# A minibinder interface on a GST C-terminal domain-containing protein

A helical tryptophan was the most distinctive residue of the site modelled on this target, a GST C-terminal domain-containing protein. Its broad indole ring offered both a packing surface and a hydrogen-bond donor to an 86-residue minibinder.

Target sequence: MNWLFWQMGGQGPMTGNFGHFFVYAPADKGAARDYGVARYGMETQRLCSVLDKHLEGKTYLVGEEYSVADMVVFPWANQVDTGYIHSPSSRTARDFLSFDKYKNIHAWMARIRSRPAVQRGLAVCTNGVGKPWLQ

Starting binder sequence: GKSVEELVDEAVEQAEYLLEDLPDKMTEKQYLTAARLLAVQIFAARTVMAFVMPEALKALSDATSVDEIREKFKKFMKEYLEKLNQ

In silico complex, binder last:
């Protein structure tokens, strides 16, 4: 599996569309918003299932060593885990997508989050930012 | 709230921290390729702007330093947002 292509063609676009409908789509788009959340939520879950199955018995995406593949996939998983909030209800994406069921993803994220360089990087980017140009 | 410039700065800074874990044998060209990729991914994931990733990467493709990545990324995003307001 070429994980960079998987990320650029699948994870980023589908998780990004989920995030758009879940976090930002206007309240007056009710049914279209709900459809987008459901449709792209299902695709995000499918991609999470692919990632989770791949990570079974593995330390990192490509092998035993942390690589650029992990670095590009992690930000999107991290936003699903901690960042995306459903604007109408304040429900988390983690809860909405049943993200906690992906045990291998969570173990993988914990390994990444334990790295001192990652801890320093995450401290730079505070949560809760949106699209300030849309406010 | 944060400006688009601040969000770019944070994405580039996070990318630089993440890259501290890459192998010491990485060439400058390889480092810059990883840096622009990570900065765009971090920015896009936080701001939910996956659609801009290909064009942003293209705009950054000729950068020769992290400082140039930062400045070109800010310029790209300002121009992109100006077009959205037309």
């Amino acid at each position: 599996m070429n994980w960079l292509f998987w990320q650029m063609g699948g994870q980023g676009p589908m998780t990004g569309n989920f995030g758009h409908f879940f976090v930002y789509a206007p309240a007056d788009k009710g049914a279209a918003r709900d459809y987008g959340v459901a449709r792209y939520g299902m695709e995000t879950q499918r991609l999470c299932s692919v990632l989770d199955k791949h990570l079974e018995g593995k330390t990192y995406l490509v092998g035993e060593e942390y690589s650029v593949a992990d670095m590009v996939v992690f930000p999107w998983a991290n936003q699903v885990d901690t960042g995306y909030i459903h604007s109408p209800s304040s429900r988390t994406a983690r809860d909405f997508l049943s993200f906690d069921k992906y045990k291998n993803i969570h173990a993988w994220m914990a390994r990444i989050r334990s790295r001192p360089a990652v801890q320093r990087g995450l401290a730079v980017c505070t949560n809760g930012v949106g699209k300030p140009w849309l406010q | 709230g944060k400006s688009v410039e601040e969000l770019v700065d944070e994405a580039v800074e996070q990318a630089e921290y993440l890259l501290e874990d890459l192998p010491d044998k990485m060439t400058e060209k390889q480092y810059l390729t990883a840096a622009r990729l990570l900065a765009v991914q971090i920015f896009a994931a936080r701001t939910v702007m996956a659609f801009v990733m290909p064009e942003a990467l293209k705009a950054l493709s000729d950068a020769t330093s992290v400082d140039e990545i930062r400045e070109k990324f800010k310029k790209f995003m300002k121009e992109y947002l100006e077009k959205l307001n037309q």

Nothing was measured in the laboratory: the structures were predicted, and binding changes were judged computationally. Each mutant was built on the best binder so far, the baseline, and compared with it.

## The two long helices and the adjoining loop

The first mutant, p.Arg46Glu + p.Thr47Ile, scored far below the baseline. In the binder's second helix, Arg46 had packed against target Cys125 and Val129 and hydrogen-bonded to the Thr126 backbone, while Thr47 lay on target Trp133. Glutamate cannot donate such a bond, but no reliable pose emerged to test that explanation.

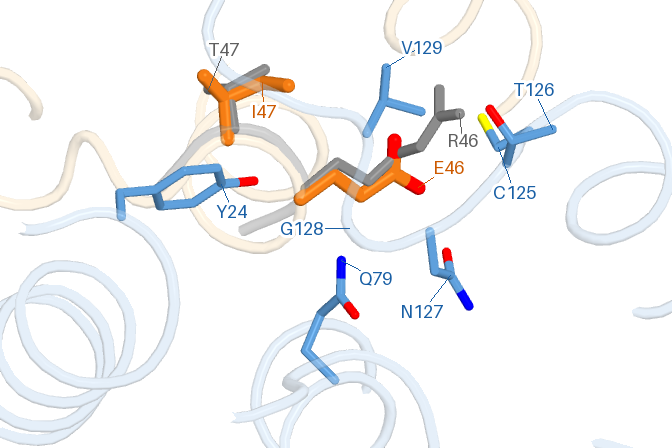
The p.Arg46Glu + p.Thr47Ile site near target Cys125, Thr126 and Val129, with old side chains gray, new ones orange and target residues blue. Only one of the repeated predictions is pictured each time, with dashes for its possible hydrogen bonds; the text counts only contacts that most of the models share.

In the first helix, p.Leu18Tyr + p.Asp21Tyr scored below the baseline. Tyr18 reached beyond leucine's partner, target Val118, to Met71, Phe74 and Gly121. Tyr21, however, gave up aspartate's packing on target Tyr66 and its salt bridge with Arg115, touching Ala117 instead. The added aromatic surface may not have repaid the lost charge pair.

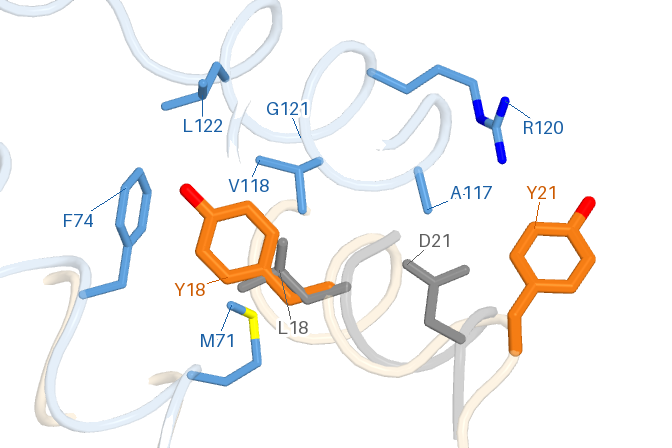
The p.Leu18Tyr + p.Asp21Tyr site with target Met71, Phe74, Ala117 and Val118.

With p.Ala45Glu + p.Leu81Ile, the design fell far below the baseline. Glu45 retained alanine's packing on target Pro75 and Trp76 and reached Gln79, but its backbone lost a hydrogen bond to Tyr84. Residue 81, in the fourth helix, stayed on target Trp133. A long, charged side chain probably fitted poorly against the proline and indole rings.

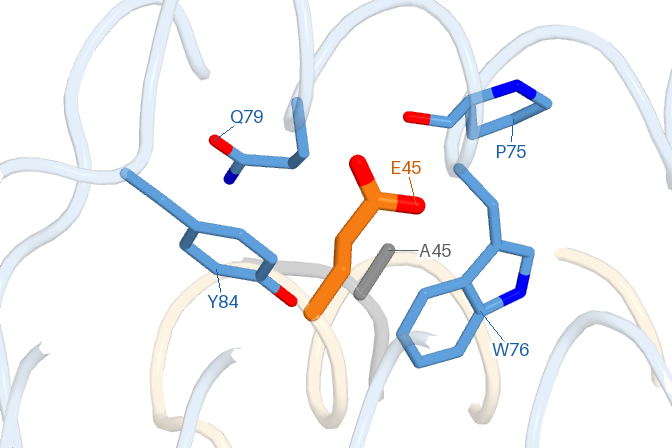
The p.Ala45Glu change beside target Pro75, Trp76, Gln79 and Tyr84.

The pair p.Leu38Gln + p.Val48Ile also scored far below the baseline. Gln38, in the second helix, hydrogen-bonded to the backbone of target Met71 but lost leucine's contact with Val72. In the following loop, Ile48 added target Val23 to valine's partners, Gly16, Gly19, His20, Tyr24 and Tyr84. Either an amide on a nonpolar patch or crowding at the glycines could have been responsible.

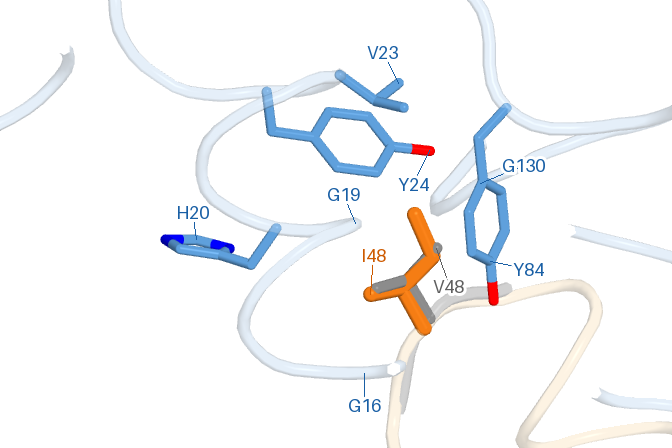
The p.Val48Ile change among target Gly16, Gly19, His20, Val23, Tyr24 and Tyr84.

## The surface around target Trp76

Combining p.Glu13Trp + p.Gln41Phe + p.Ala44Ser put the design far below the baseline. Glu13, in the first helix, had rested on target Val124. In the second, Gln41 had hydrogen-bonded to target Gln7 and Trp76, and Ala44 had packed on Trp76. Phenylalanine may have been too bulky here, although the model produced no dependable arrangement to inspect.

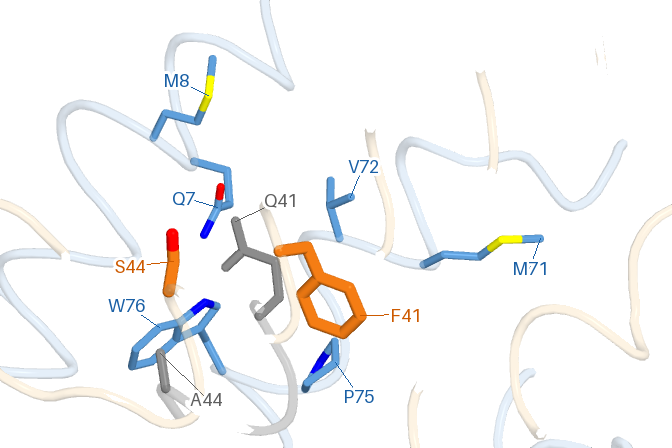
The p.Gln41Phe + p.Ala44Ser site near target Gln7, Val72 and Trp76.

The mutant p.Gln41Arg + p.Ala44Met likewise scored far below the baseline. Arg41 kept the hydrogen bond to target Gln7 but not that to Trp76. Met44 still touched the indole, whereas binder Met53 lost contact with it, suggesting that the longer side chains had crowded this face.

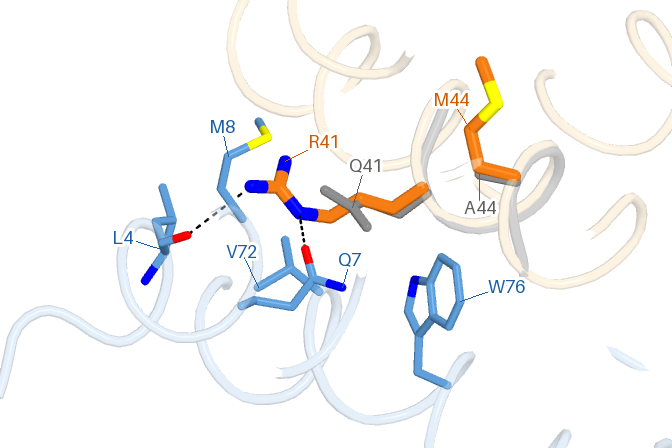
The p.Gln41Arg + p.Ala44Met changes beside target Gln7, Val72 and Trp76.

The changes p.Asp21Glu + p.Ala45Ser scored above the baseline and were carried forward. Glu21 preserved the salt bridge to target Arg115 and the packing on Tyr66, and its longer chain reached Ala117. Ser45 kept alanine's contacts with target Pro75, Trp76 and Tyr84, as might be expected of a similarly small residue. The contacts did not establish which change mattered.

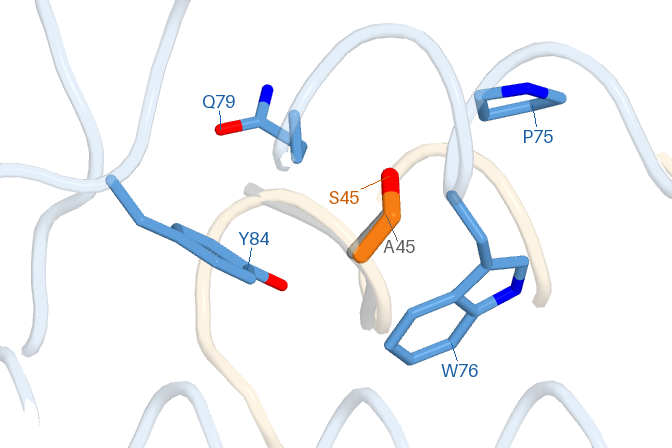
The p.Ala45Ser change against target Pro75, Trp76 and Tyr84.

For p.Leu37Gln + p.Thr47Leu + p.Phe51Glu, the result was about level with the baseline, which was kept. Residue 37, in the second helix, moved from target Val72 to Leu4, and Leu47 only grazed Trp133 and its surroundings. In the third helix, Glu51 lost phenylalanine's contact with target Asn17. These positions appeared tolerant, hinting that the first mutant had suffered mainly at residue 46.

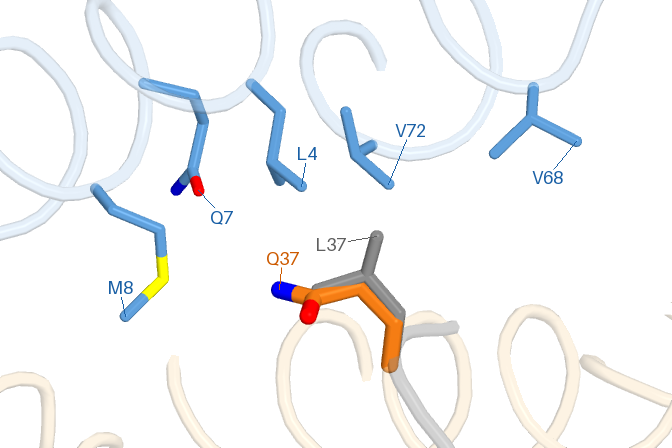
The p.Leu37Gln change near target Leu4 and Val72.

## The target's C-terminal tail and neighbouring helices

With p.Val4Thr + p.Val48Ala, the design scored above the baseline and replaced it. Thr4, in the first helix, merely brushed target Trp133, on which valine had packed. Ala48 retained the contacts around target Gly16, Gly19 and His20, and traded packing on Lys131 for a hydrogen bond from its own backbone. Binder Arg46 also gained a backbone hydrogen bond to target Tyr24, so the smaller residue may have let the loop settle closer.

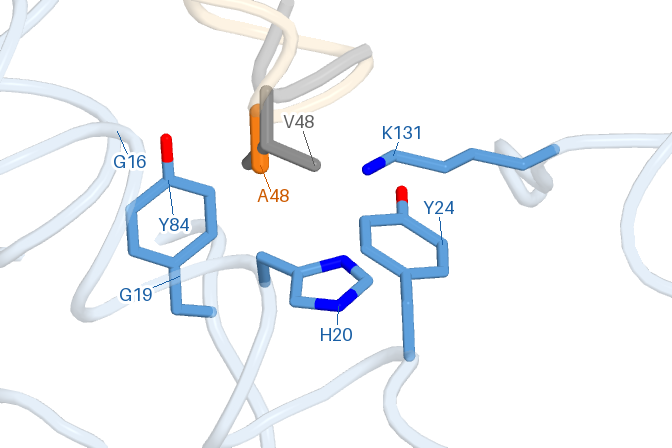
The p.Val48Ala change among target Gly19, His20, Tyr24, Tyr84 and Lys131.

The triple mutant p.Leu22Met + p.Gln41Arg + p.Arg46Lys scored far below this baseline. Met22, in the loop after the first helix, remained on target Met71, and Arg41 hydrogen-bonded to Leu4, Gln7 and Trp76. Lys46 kept its charge but lost target Val129, while binder Leu18 and Glu21 lost target Met71. Arginine's flat guanidinium group may have mattered at 46, although Arg41 had already appeared in a poor mutant.

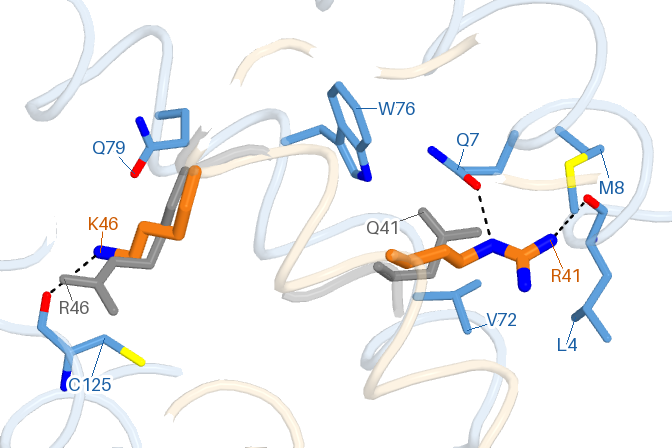
The p.Arg46Lys + p.Gln41Arg changes with target Leu4, Gln7, Trp76 and Cys125.

Introducing p.Lys2Trp + p.Ala34Ser + p.Met49Tyr left the design about even with the baseline. Near the binder's N-terminus, Trp2 exchanged lysine's hydrogen bond to the target Thr126 backbone for packing along Asn127 to Gly130 and on Pro132. Ser34, in the second helix, scarcely reached target Val68, and loop residue Tyr49 stayed on Trp133. The broader contact brought no net advantage and was not retained.

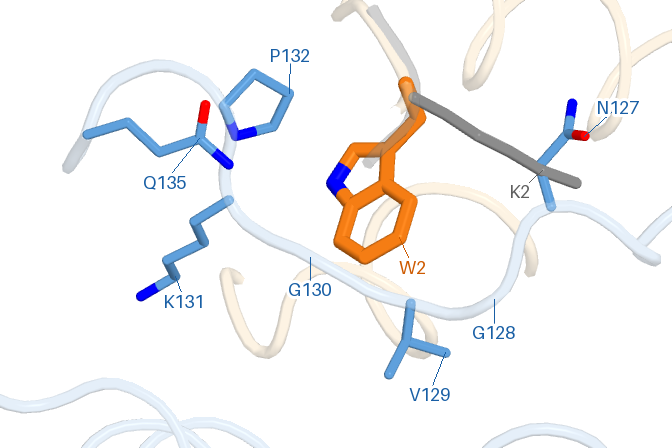
The p.Lys2Trp change along target Asn127, Gly128, Val129, Gly130 and Pro132.

The aromatic pair p.Phe51Tyr + p.Leu81Trp scored much like the baseline and was set aside. Tyr51 left target Asn17 for a glancing approach to Lys131 and Trp133. Trp81 packed on target Trp133 as leucine had, its larger ring finding no new partner.

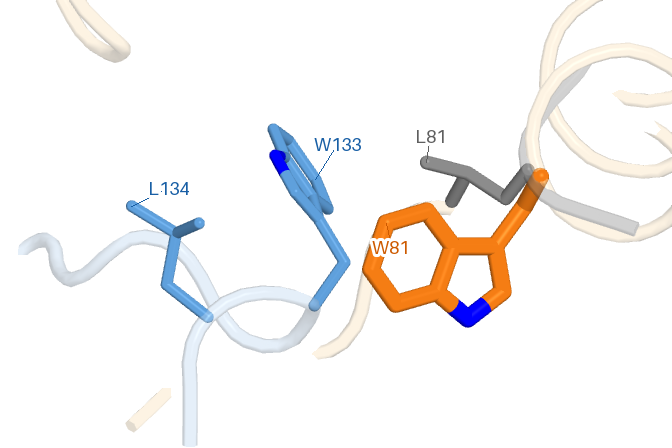
The p.Leu81Trp change beside target Trp133 and Leu134.

The baseline also stayed in place after p.Leu38Ile + p.Phe51Leu, which scored about the same. Ile38 maintained the packing on target Met71, while Leu51 made only faint contact with Asn17. Together with the glutamine result, this suggested that hydrophobicity mattered more than branching at 38.

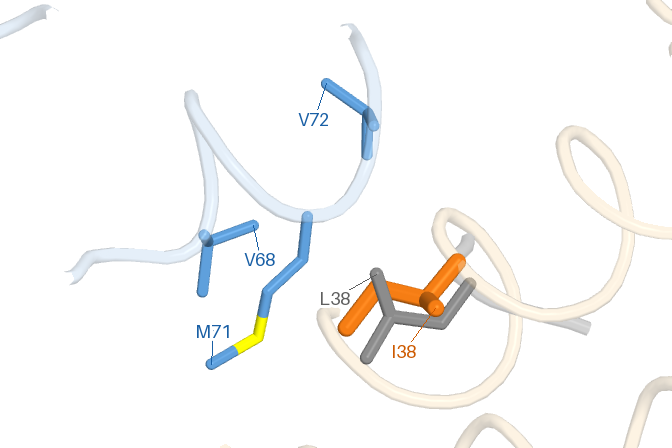
The p.Leu38Ile change near target Val68, Met71 and Val72.

## The central contacts and the charged rim

The mutant p.Glu28Leu + p.Gln41Thr + p.Ala50Pro scored above the baseline and was adopted. Residue 28, in the second helix, had no persistent target contact in either form. Thr41 surrendered glutamine's hydrogen bonds and packed on target Val72, Pro75 and Trp76, so a compact residue seemed to suit this nonpolar patch. Pro50 left target Gly12 and Trp76, kept Pro13 and gained Gly16. At the start of the third helix, its ring may have steadied the backbone.

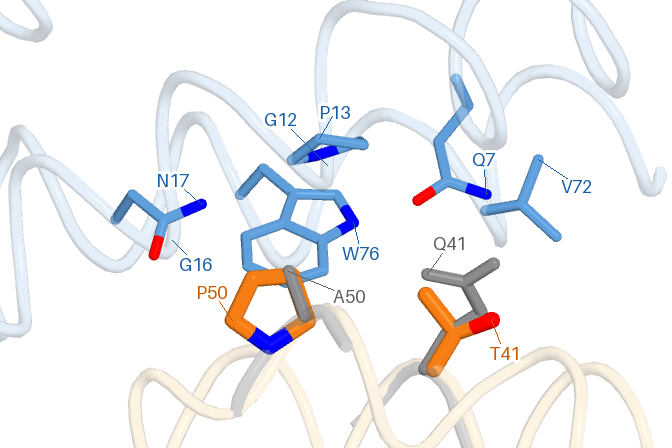
The p.Gln41Thr + p.Ala50Pro changes with target Pro13, Gly16, Val72 and Trp76.

With p.Gly1Ser + p.Glu21Asp, the design roughly matched the baseline, which was retained. The terminal residue barely met target Gly128 in either form. Asp21 lost target Met71 and Ala117 but held Tyr66 and the Arg115 salt bridge. Charge therefore seemed more important than reach, indirectly pointing to Ser45 for the earlier gain.

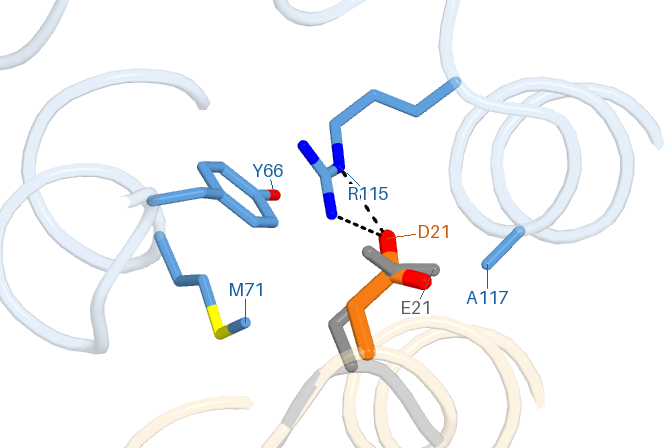
The p.Glu21Asp change beside target Tyr66, Met71, Arg115 and Ala117.

The reversions p.Ala48Val + p.Pro50Ala scored below the baseline. Val48 added contacts with target Gly16 and Lys131, and Ala50 returned from Pro13 and Gly16 to Gly12 and Trp76. Elsewhere, binder Met53 lost target Trp76 and binder Glu10 lost target Cys125. The outcome supported Ala48 and Pro50 as a pair without separating their effects.

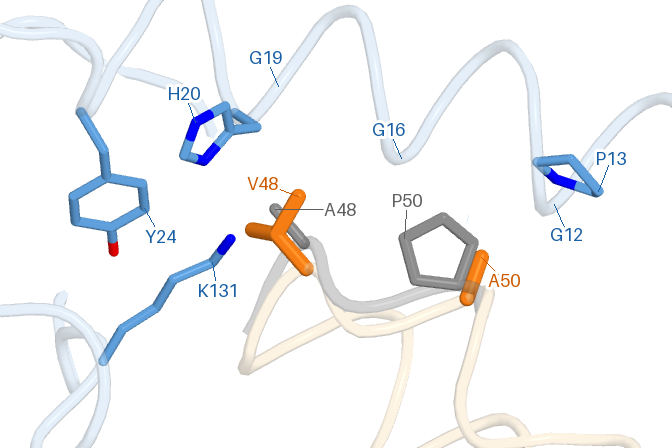
The p.Ala48Val + p.Pro50Ala changes near target Gly12, Pro13, Gly16, Tyr24 and Lys131.

The changes p.Glu20Gln + p.Phe51Gln scored on a par with the baseline and were not kept. In the first helix, Gln20 replaced the salt bridge to target Arg120 with a hydrogen bond, apparently an adequate substitute. Gln51 lost target Asn17 and found no stable partner.

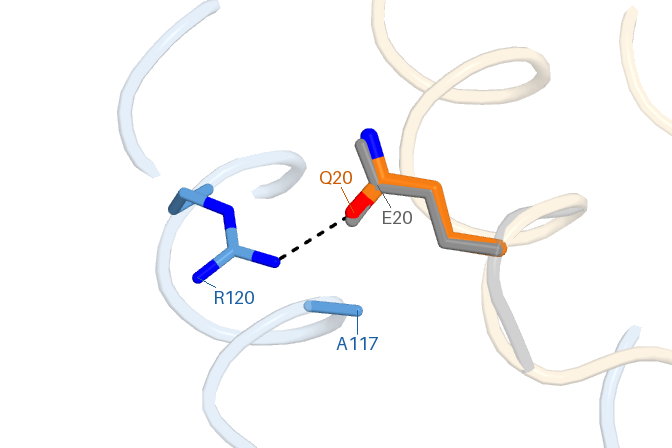
The p.Glu20Gln change near target Ala117 and Arg120.

## The interface as a whole

The best design carried p.Val4Thr + p.Asp21Glu + p.Glu28Leu + p.Gln41Thr + p.Ala45Ser + p.Val48Ala + p.Ala50Pro. It scored far above the starting binder, and its interface was predicted with confidence.

Final binder sequence: GKSTEELVDEAVEQAEYLLEELPDKMTLKQYLTAARLLAVTIFASRTAMPFVMPEALKALSDATSVDEIREKFKKFMKEYLEKLNQ

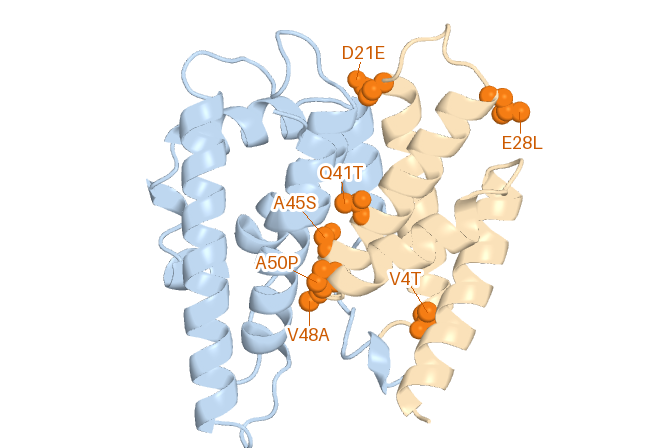
The final complex, with the target pale blue, the binder pale orange and side chains differing from the start shown as orange spheres.

Although all changes were tested in combination, the predictions favored compact side chains at the centre: Thr41, Ala44 and Ser45 against target Trp76, Ala48 against Gly19, His20 and Tyr24, and Pro50 against Pro13 and Gly16. Around these, they favored Arg46 beside target Cys125 to Val129, an aliphatic residue at 38 on Met71, and an acid at 21 opposite Arg115.

Binder positions 2, 20, 37, 49 and especially 51 appeared permissive, and larger aromatics near target Trp133 offered no predicted benefit. The models argued against bulky or charged residues at binder positions 41 and 45, enlarging 44 or 48, replacing Arg46, and giving up the Arg115 salt bridge, even where the substitution added contacts.